Target: a bacterial adenine-specific DNA-methyltransferase.

Target sequence: MENFNEESQYSFDDPDSLDFVLGSNDIDIVYEIMLRQNDVPLSESLEVLTDIGNRTYLYASTYLICLETEITEQMVEKLASLEPLPIKFVFRDSAFKDNISLKDETFRKLRSLIERNSGESKVSYRVEFI

Starting minibinder sequence: SEERKEKLREYLYREAKEKLRKEAEKYKDELSREEFYEKVQDYYFLFNAYAMALAKKQGFSKKELSELRKMFQKIFLEALQ

The two are predicted to dock like this:
């Protein structure tokens, strides 16, 4: 595969770029999420989105991994305002502390904003909980 | 340059069409519809991450990256047909 060529397709063995951006515990969590979900794209570094939270990471403008232990409406609005909009979102199930009503309300809002910004199809993005 | 950005855009369009179609064909008649969708969608995420990384290195603006995402989305939906 031309632009997934085998020499450069994975950067899992480039710990300086990930260690520099992440704390050691979060870096393990991010790797596990990425390995379970997909083969990870190649050379793009993770970004820490400190305007949203210190444990909120964006990979290749595509994967949004939010390891925050609490999620607020303000954070959801900021996530939905990213450009380009991420298409794979991962959140902690524990961020809602068994408040099913808050969880449902949060994701209805996020879903509504994503669909307005990304087009009509639900199949073009995914939200997961860990 | 704008010329290099346009060449990359054309390249990514062709790559998206070929690779997403090929990925969808790979699972045709071998998986349940739900499994098929999830497999092709997993690849769509991977392709997007790779494509966005290349485009960012070429200096694509946030707006230009969003336009690429929309183009890839359309191609992905067509491949699921």
């Amino acid at each position: 595969m031309e632009n997934f060529n085998e020499e450069s397709q994975y950067s899992f063995d480039d710990p300086d770029s990930l260690d520099f951006v992440l704390g050691s515990n979060d870096i393990d969590i991010v790797y596990e999420i990425m390995l379970r979900q997909n083969d990870v794209p190649l050379s793009e570094s993770l970004e820490v989105l400190t305007d949203i939270g210190n444990r909120t990471y964006l990979y290749a403008s595509t994967y949004l991994i939010c390891l925050e232990t609490e999620i607020t409406e303000q954070m959801v609005e900021k996530l939905a305002s990213l450009e380009p909009l991420p298409i794979k979102f991962v959140f902690r199930d524990s961020a809602f502390k068994d408040n099913i009503s808050l969880k449902d309300e949060t994701f209805r809002k996020l879903r509504s904003l994503i669909e307005r910004n990304s087009g009509e199809s639900k199949v073009s993005y995914r939200v997961e909980f860990i | 340059s704008e010329e290099r950005k346009e060449k990359l855009r054309e390249y990514l369009y062709r790559e998206a069409k070929e690779k997403l179609r090929k990925e969808a064909e790979k699972y045709k008649d071998e998986l349940s519809r739900e499994e098929f969708y999830e497999k092709v969608q997993d690849y769509y995420f991977l392709f997007n991450a790779y494509a966005m990384a290349l485009a960012k290195k070429q200096g694509f603006s946030k707006k230009e990256l969003s336009e690429l995402r929309k183009m890839f989305q359309k191609i992905f939906l067509e491949a699921l047909q």

All structures and outcomes here were computed, and none was confirmed by experiment.

## Trial 1: p.Asn48Thr

In the starting design, the initial lead, Asn48 on binder helix 2 rested against target Ile87. With p.Asn48Thr, computed binding went down sharply. Thr48 still touched Ile87, but binder Tyr44 lost that residue and binder Phe45 lost target Tyr63, although some contacts formed elsewhere. Threonine branches close to the backbone and may have disturbed the packing of its neighbours.

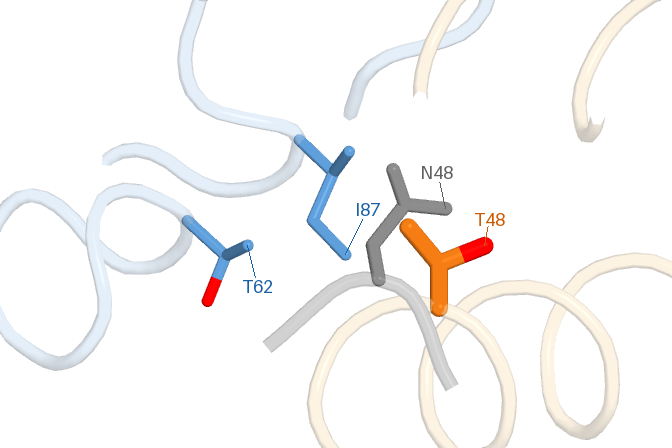
Binder substitution p.Asn48Thr, with the old side chain in gray, the new one in orange, and target Thr62 and Ile87 in blue. Here and below, any dashes link polar atoms that lie close in one sampled model; only those that persist from model to model count as bonds in the text.

## Trial 2: p.Tyr44Val, p.Asn48Val, p.Lys62Tyr

Binder Tyr44 and Asn48 both lay against target Ile87, while Lys62, on helix 3, touched target Glu83. The triple variant was predicted to bind far more weakly and could not be placed reliably on the target. The short valines may have covered Ile87 poorly, but their effect could not be separated from that of Tyr62.

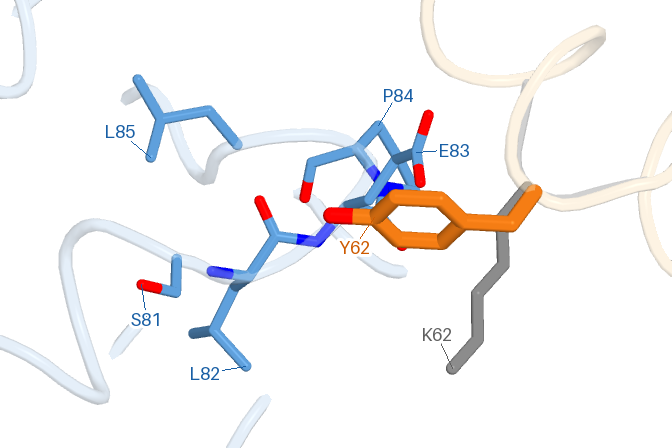
Binder p.Lys62Tyr, overlaid on the earlier pose near target Glu83 and Pro84.

## Trial 3: p.Gln41Tyr, p.Asp42Asn, p.Leu77Trp

On binder helix 2, Gln41 hydrogen-bonded to the target's Tyr125 backbone and Arg126, and Asp42 formed a salt bridge with that arginine. Leu77, on helix 3, had no stable contact. Computed binding fell steeply.

In a shifted pose, Tyr41 bonded to the target's Ile87 backbone and leaned on Arg126, while Trp77 met target Lys122 and Ser124. Asn42 held no lasting contact. Losing its charge was a plausible cost, even though binder Glu38 gained a salt bridge to Arg126.

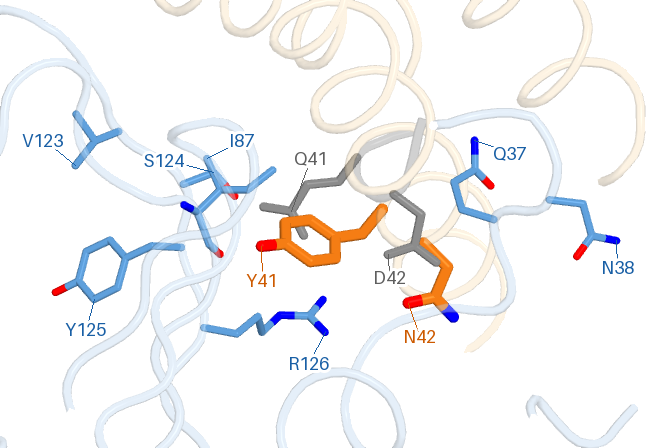
Binder p.Gln41Tyr and p.Asp42Asn with target Ile87, Tyr125 and Arg126.

## Trial 4: p.Glu38Arg, p.Phe45Asn, p.Phe72Leu

Phe45, on binder helix 2, sat among target Tyr63, Ile87, Lys88, Tyr125 and Arg126. The backbone of binder Glu38 bonded to Arg126, and Phe72, on helix 3, had no regular target partner. Predicted binding was much weaker, and no dependable pose emerged. A small polar residue at 45 probably left the patch unfilled, though a positive charge near Arg126 could also have hurt.

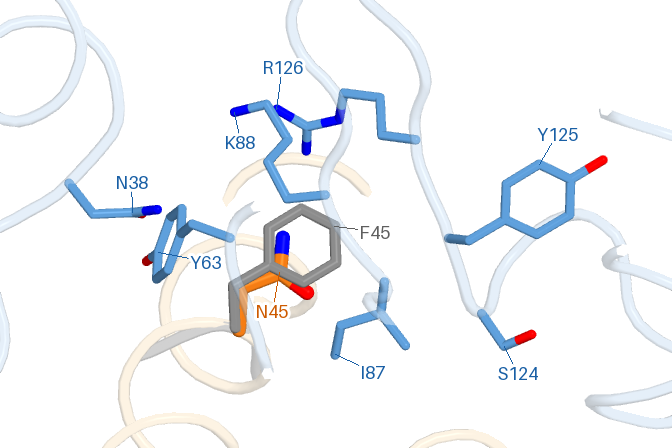
Binder p.Phe45Asn, superimposed on the earlier pose among target Tyr63, Ile87 and Lys88.

## Trial 5: p.Asp42Gln

Binder Asp42, the salt-bridge partner of target Arg126, was replaced on its own. Computed binding went down by a wide margin. Gln42 only grazed target Gln37, and the bond from the binder's Glu38 backbone to Arg126 disappeared too. This suggested that a neutral amide could not stand in for a negative charge here, consistent with trial 3.

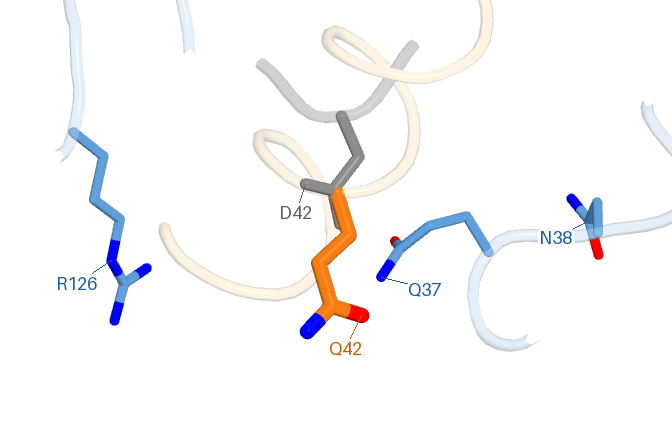
Binder p.Asp42Gln beside target Gln37, Asn38 and Arg126.

## Trial 6: p.Lys70Asn

Lys70, on binder helix 3, made no persistent contact with the target. The asparagine variant was predicted to bind more weakly. Asn70 made none either, so the contacts did not explain the drop.

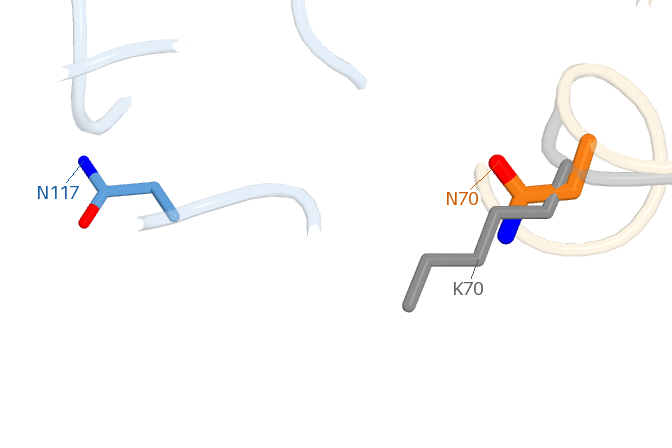
Binder p.Lys70Asn shown with target Asn117.

## Trial 7: p.Tyr50Trp, p.Arg69Gln, p.Leu77Glu

Arg69, on binder helix 3, hydrogen-bonded to target Thr62 and the backbones of Ser61 and Leu85, and lay against Ile87. Binder Tyr50 and Leu77 had no stable target partners. Together, the substitutions sent computed binding far down.

The pose moved, with Trp50 brushing target Pro41 and Glu77 touching target Lys122. Gln69 kept only the Leu85 bond. Being shorter, with fewer hydrogen-bond donors, it probably could not sustain arginine's network, though it was not tested alone.

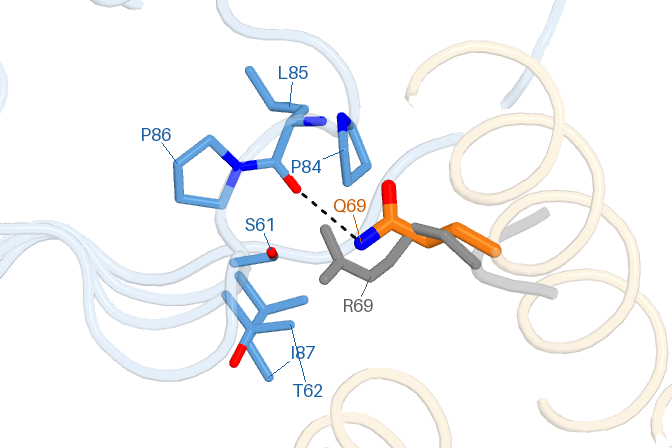
Binder p.Arg69Gln with target Ser61, Thr62, Leu85 and Ile87.

## Trial 8: p.Lys56Tyr, p.Arg69Pro, p.Leu77Trp

Lys56, on binder helix 2, formed a salt bridge with target Glu47 and a hydrogen bond with target Ser61. It was replaced along with the hydrogen-bonding Arg69 and the unengaged Leu77. The variant was predicted to bind much more weakly, and its position on the target was uncertain. Proline cannot supply arginine's bonds and tends to break helices, making it a likely contributor.

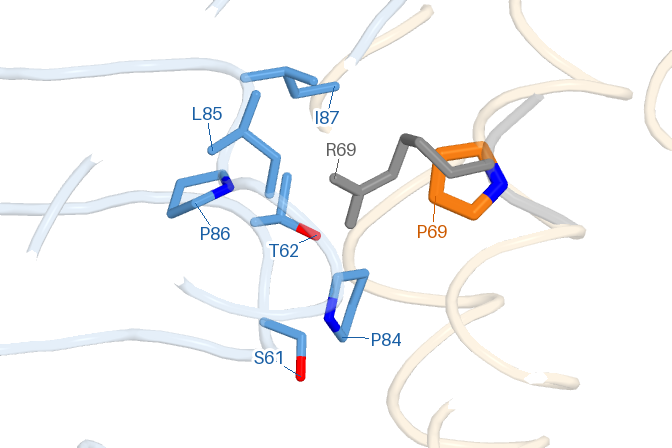
Binder p.Arg69Pro, overlaid on the earlier pose near target Ser61, Thr62 and Leu85.

## Trial 9: p.Ala49Arg, p.Ala53His, p.Lys57Tyr

Along binder helix 2, Ala49 fitted against target Thr62 and Tyr63, whereas Ala53 and Lys57 had no lasting contacts. Computed binding dropped heavily, leaving no trustworthy pose. Arginine may have been too large for the space at 49, but the other substitutions could have shared the blame.

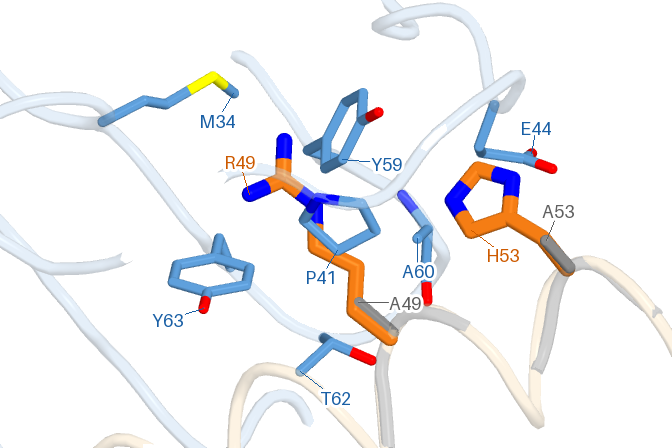
Binder p.Ala49Arg and p.Ala53His, placed on the earlier pose by target Ala60, Thr62 and Tyr63.

## Trial 10: p.Tyr11Leu, p.Glu38Tyr, p.Arg69Asp

Tyr11, on binder helix 1, had no regular target contact. The binder's Glu38 backbone bonded to target Arg126, and its Arg69 to target Ser61, Thr62 and Leu85. The prediction was for far weaker binding, with no reliable placement. Aspartate at 69 would offer a negative charge to backbone oxygens that need a donor, one possible cause among these changes.

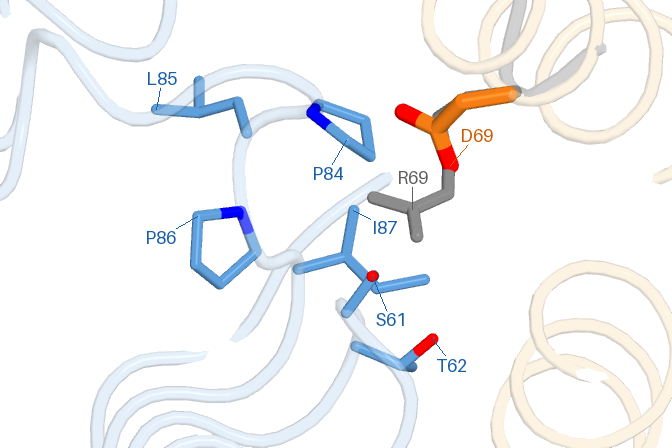
Binder p.Arg69Asp, superimposed on the earlier pose with target Ser61, Thr62 and Leu85.

## Trial 11: p.Gln41Leu

Leucine replaced binder Gln41, which bonded to the target's Tyr125 backbone and Arg126. Computed binding went down greatly, and the complex was too uncertain for new contacts to be read. Leucine presumably gave up the hydrogen bonds without packing well enough to compensate.

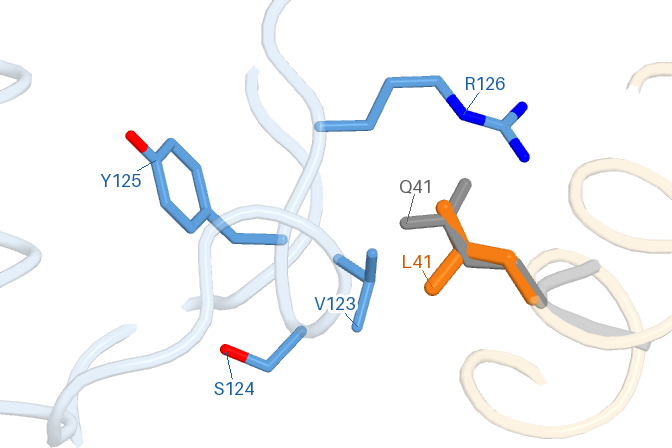
Binder p.Gln41Leu, overlaid on the earlier pose beside target Ser124, Tyr125 and Arg126.

## Trial 12: p.Lys62Asn

Binder Lys62 leaned on target Glu83. With asparagine there, computed binding stayed about level, and the substitution was not kept. Asn62 bonded to the Glu83 backbone and touched both Glu83 and target Pro84. The position seemed tolerant, as the added contacts brought no clear gain.

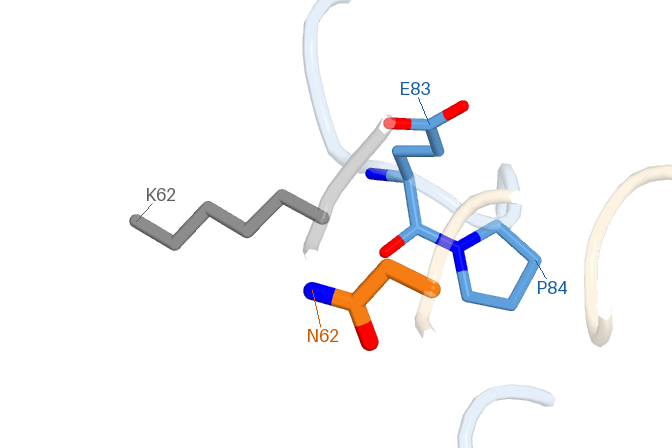
Binder p.Lys62Asn next to target Glu83 and Pro84.

## Trial 13: p.Phe45Arg

Arginine replaced binder Phe45, whose ring lay among target Tyr63, Ile87, Lys88, Tyr125 and Arg126. This variant was predicted to bind far more weakly and had no credible pose. A charged group probably suited the nonpolar surfaces badly, and Lys88 and Arg126 may have repelled it.

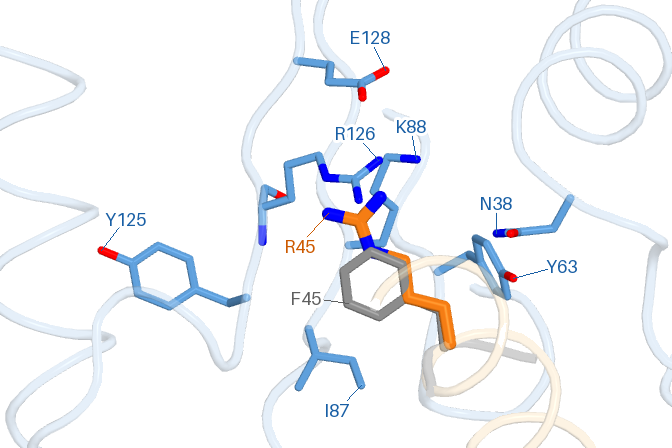
Binder p.Phe45Arg, placed on the earlier pose among target Tyr63, Ile87, Lys88 and Arg126.

## Trial 14: p.Phe45Glu

The same binder ring, with target Lys88 and Arg126 among its neighbours, was exchanged for glutamate. Computed binding again fell a long way, without a dependable pose. Since both charges fared badly, the patch appeared to need hydrophobic packing more than a partner for its basic residues.

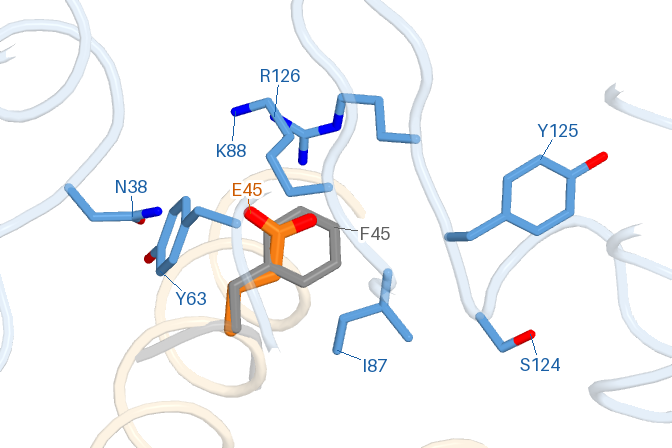
Binder p.Phe45Glu, overlaid on the earlier pose among target Tyr63, Ile87, Lys88 and Arg126.

## Trial 15: p.Tyr11Phe

This substitution removed the hydroxyl from binder Tyr11, which had no stable target contact. Predicted binding was essentially unchanged, and the starting design remained the current lead. Phe11 was likewise unengaged, so the hydroxyl probably mattered little.

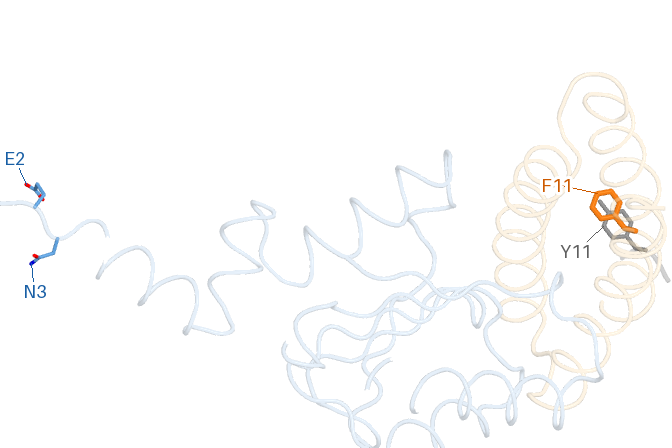
Binder p.Tyr11Phe shown with target Glu2 and Asn3.

## Trial 16: p.Lys19Glu, p.Gln41Ser, p.Arg69Gln

Lys19, on binder helix 1, had no persistent target contact. Binder Gln41 bonded to target Tyr125 and Arg126, and binder Arg69 to target Ser61, Thr62 and Leu85. Computed binding went down.

Glu19 stayed unengaged, Ser41 scarcely reached Arg126, and Gln69 retained the Leu85 bond and contact with target Ile87. Binder Asn48 and the Ala49 backbone gained bonds to Thr62, which may have partly offset the losses.

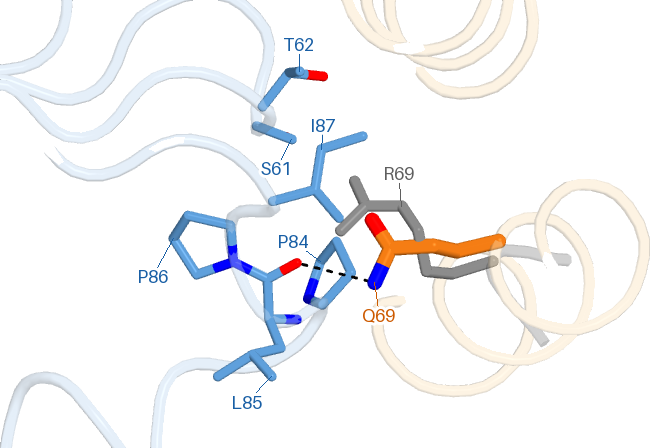
Binder p.Arg69Gln beside target Thr62, Leu85 and Ile87.

## Trial 17: p.Gln41Phe

Phenylalanine replaced binder Gln41, the hydrogen-bond partner of the target's Tyr125 backbone and Arg126. The variant was predicted to bind more tightly and became the current lead.

Phe41 lay against target Ser124, Tyr125 and Arg126. As the pose shifted, binder Met52 and Lys56 reached target Ala60, and binder Phe45 traded target Arg126 for Thr62. Binder Ala49 lost target Tyr63, and Lys56 lost its bond to target Ser61. A broad, flat ring may have covered this stretch in a way leucine could not. Tyrosine had fared badly here in trial 3, but came with other changes, including the loss of Asp42.

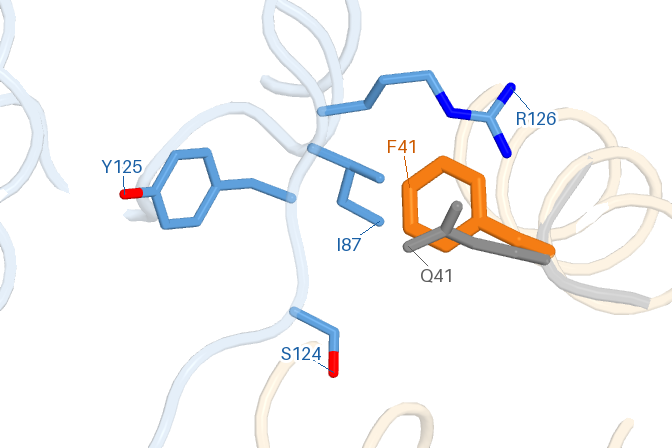
Binder p.Gln41Phe with target Ser124, Tyr125 and Arg126, the old binder superimposed on the new pose.

## Trial 18: p.Phe45Ile, p.Leu46Ser, p.Ala53Ile

On helix 2 of the current lead, Phe45 touched target Thr62, Tyr63, Ile87 and Lys88. Binder Leu46 only skimmed target Arg36 and Gln37, as binder Ala53 did target Val40, Ser45, Tyr59 and Ala60. Computed binding went up, and all three substitutions were carried forward alongside Phe41.

The pose moved again. Ile45 held target Tyr63, Ile87 and Lys88, Ser46 lightly touched target Asn38, Val40 and Tyr63, and Ile53 settled against target Pro41, Glu44 and Ala60. Binder Lys56 switched its salt bridge from target Glu47 to Glu44. Isoleucine plausibly preserved hydrophobic packing at 45 and filled spare room at 53, but no substitution could be credited alone.

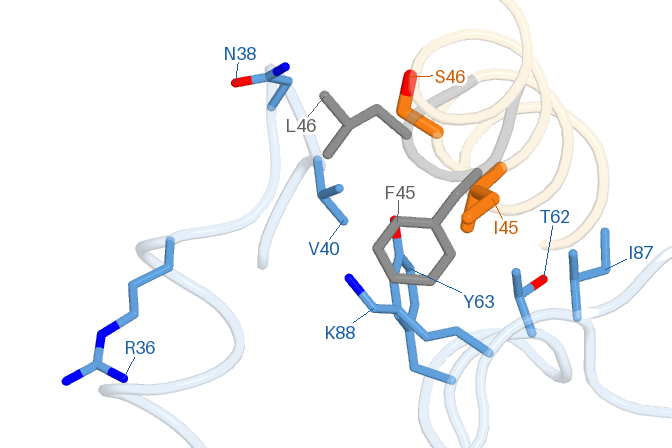
Binder p.Phe45Ile and p.Leu46Ser with target Asn38, Val40, Tyr63, Ile87 and Lys88.

## The resulting design

The best design overall came from trial 18 and carried p.Gln41Phe, p.Phe45Ile, p.Leu46Ser and p.Ala53Ile. It was predicted to bind more tightly than the start, through a confidently modelled interface on helices 2 and 3.

Final sequence: SEERKEKLREYLYREAKEKLRKEAEKYKDELSREEFYEKVFDYYISFNAYAMILAKKQGFSKKELSELRKMFQKIFLEALQ

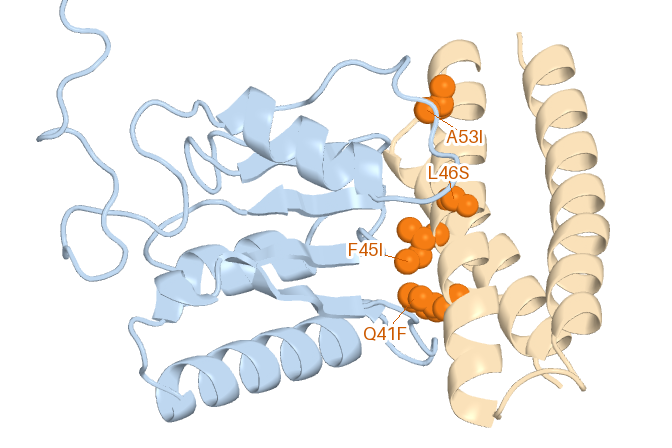
The whole final complex, with the target in pale blue, the binder in pale orange, and side chains that differ from the start as orange spheres.

## What the predictions favored

The predictions favored a hydrophobic centre on binder helix 2: phenylalanine at 41 against target Ser124 to Arg126, and a nonpolar side chain at 45 against target Tyr63, Ile87 and Lys88. Binder Tyr44 and Asn48 also covered Ile87, and the small Ala49 sat against target Thr62 and Tyr63. Binder Ile53 extended the packing, though its benefit was seen only in combination.

Around that centre, they favored a negative charge at binder 42, paired with target Arg126. Arginine at binder 69, bonding to target Thr62 and the Ser61 and Leu85 backbones, also appeared preferred, although it was only ever replaced alongside other residues. Binder positions 11 and 62 tolerated phenylalanine and asparagine respectively, without gain.

The predictions argued against charged residues at 45, neutral amides at 42, leucine at 41, threonine at 48 and asparagine at 70. Less directly, they also disfavored asparagine at 45, a bulky residue at 49, and glutamine, aspartate or proline at 69.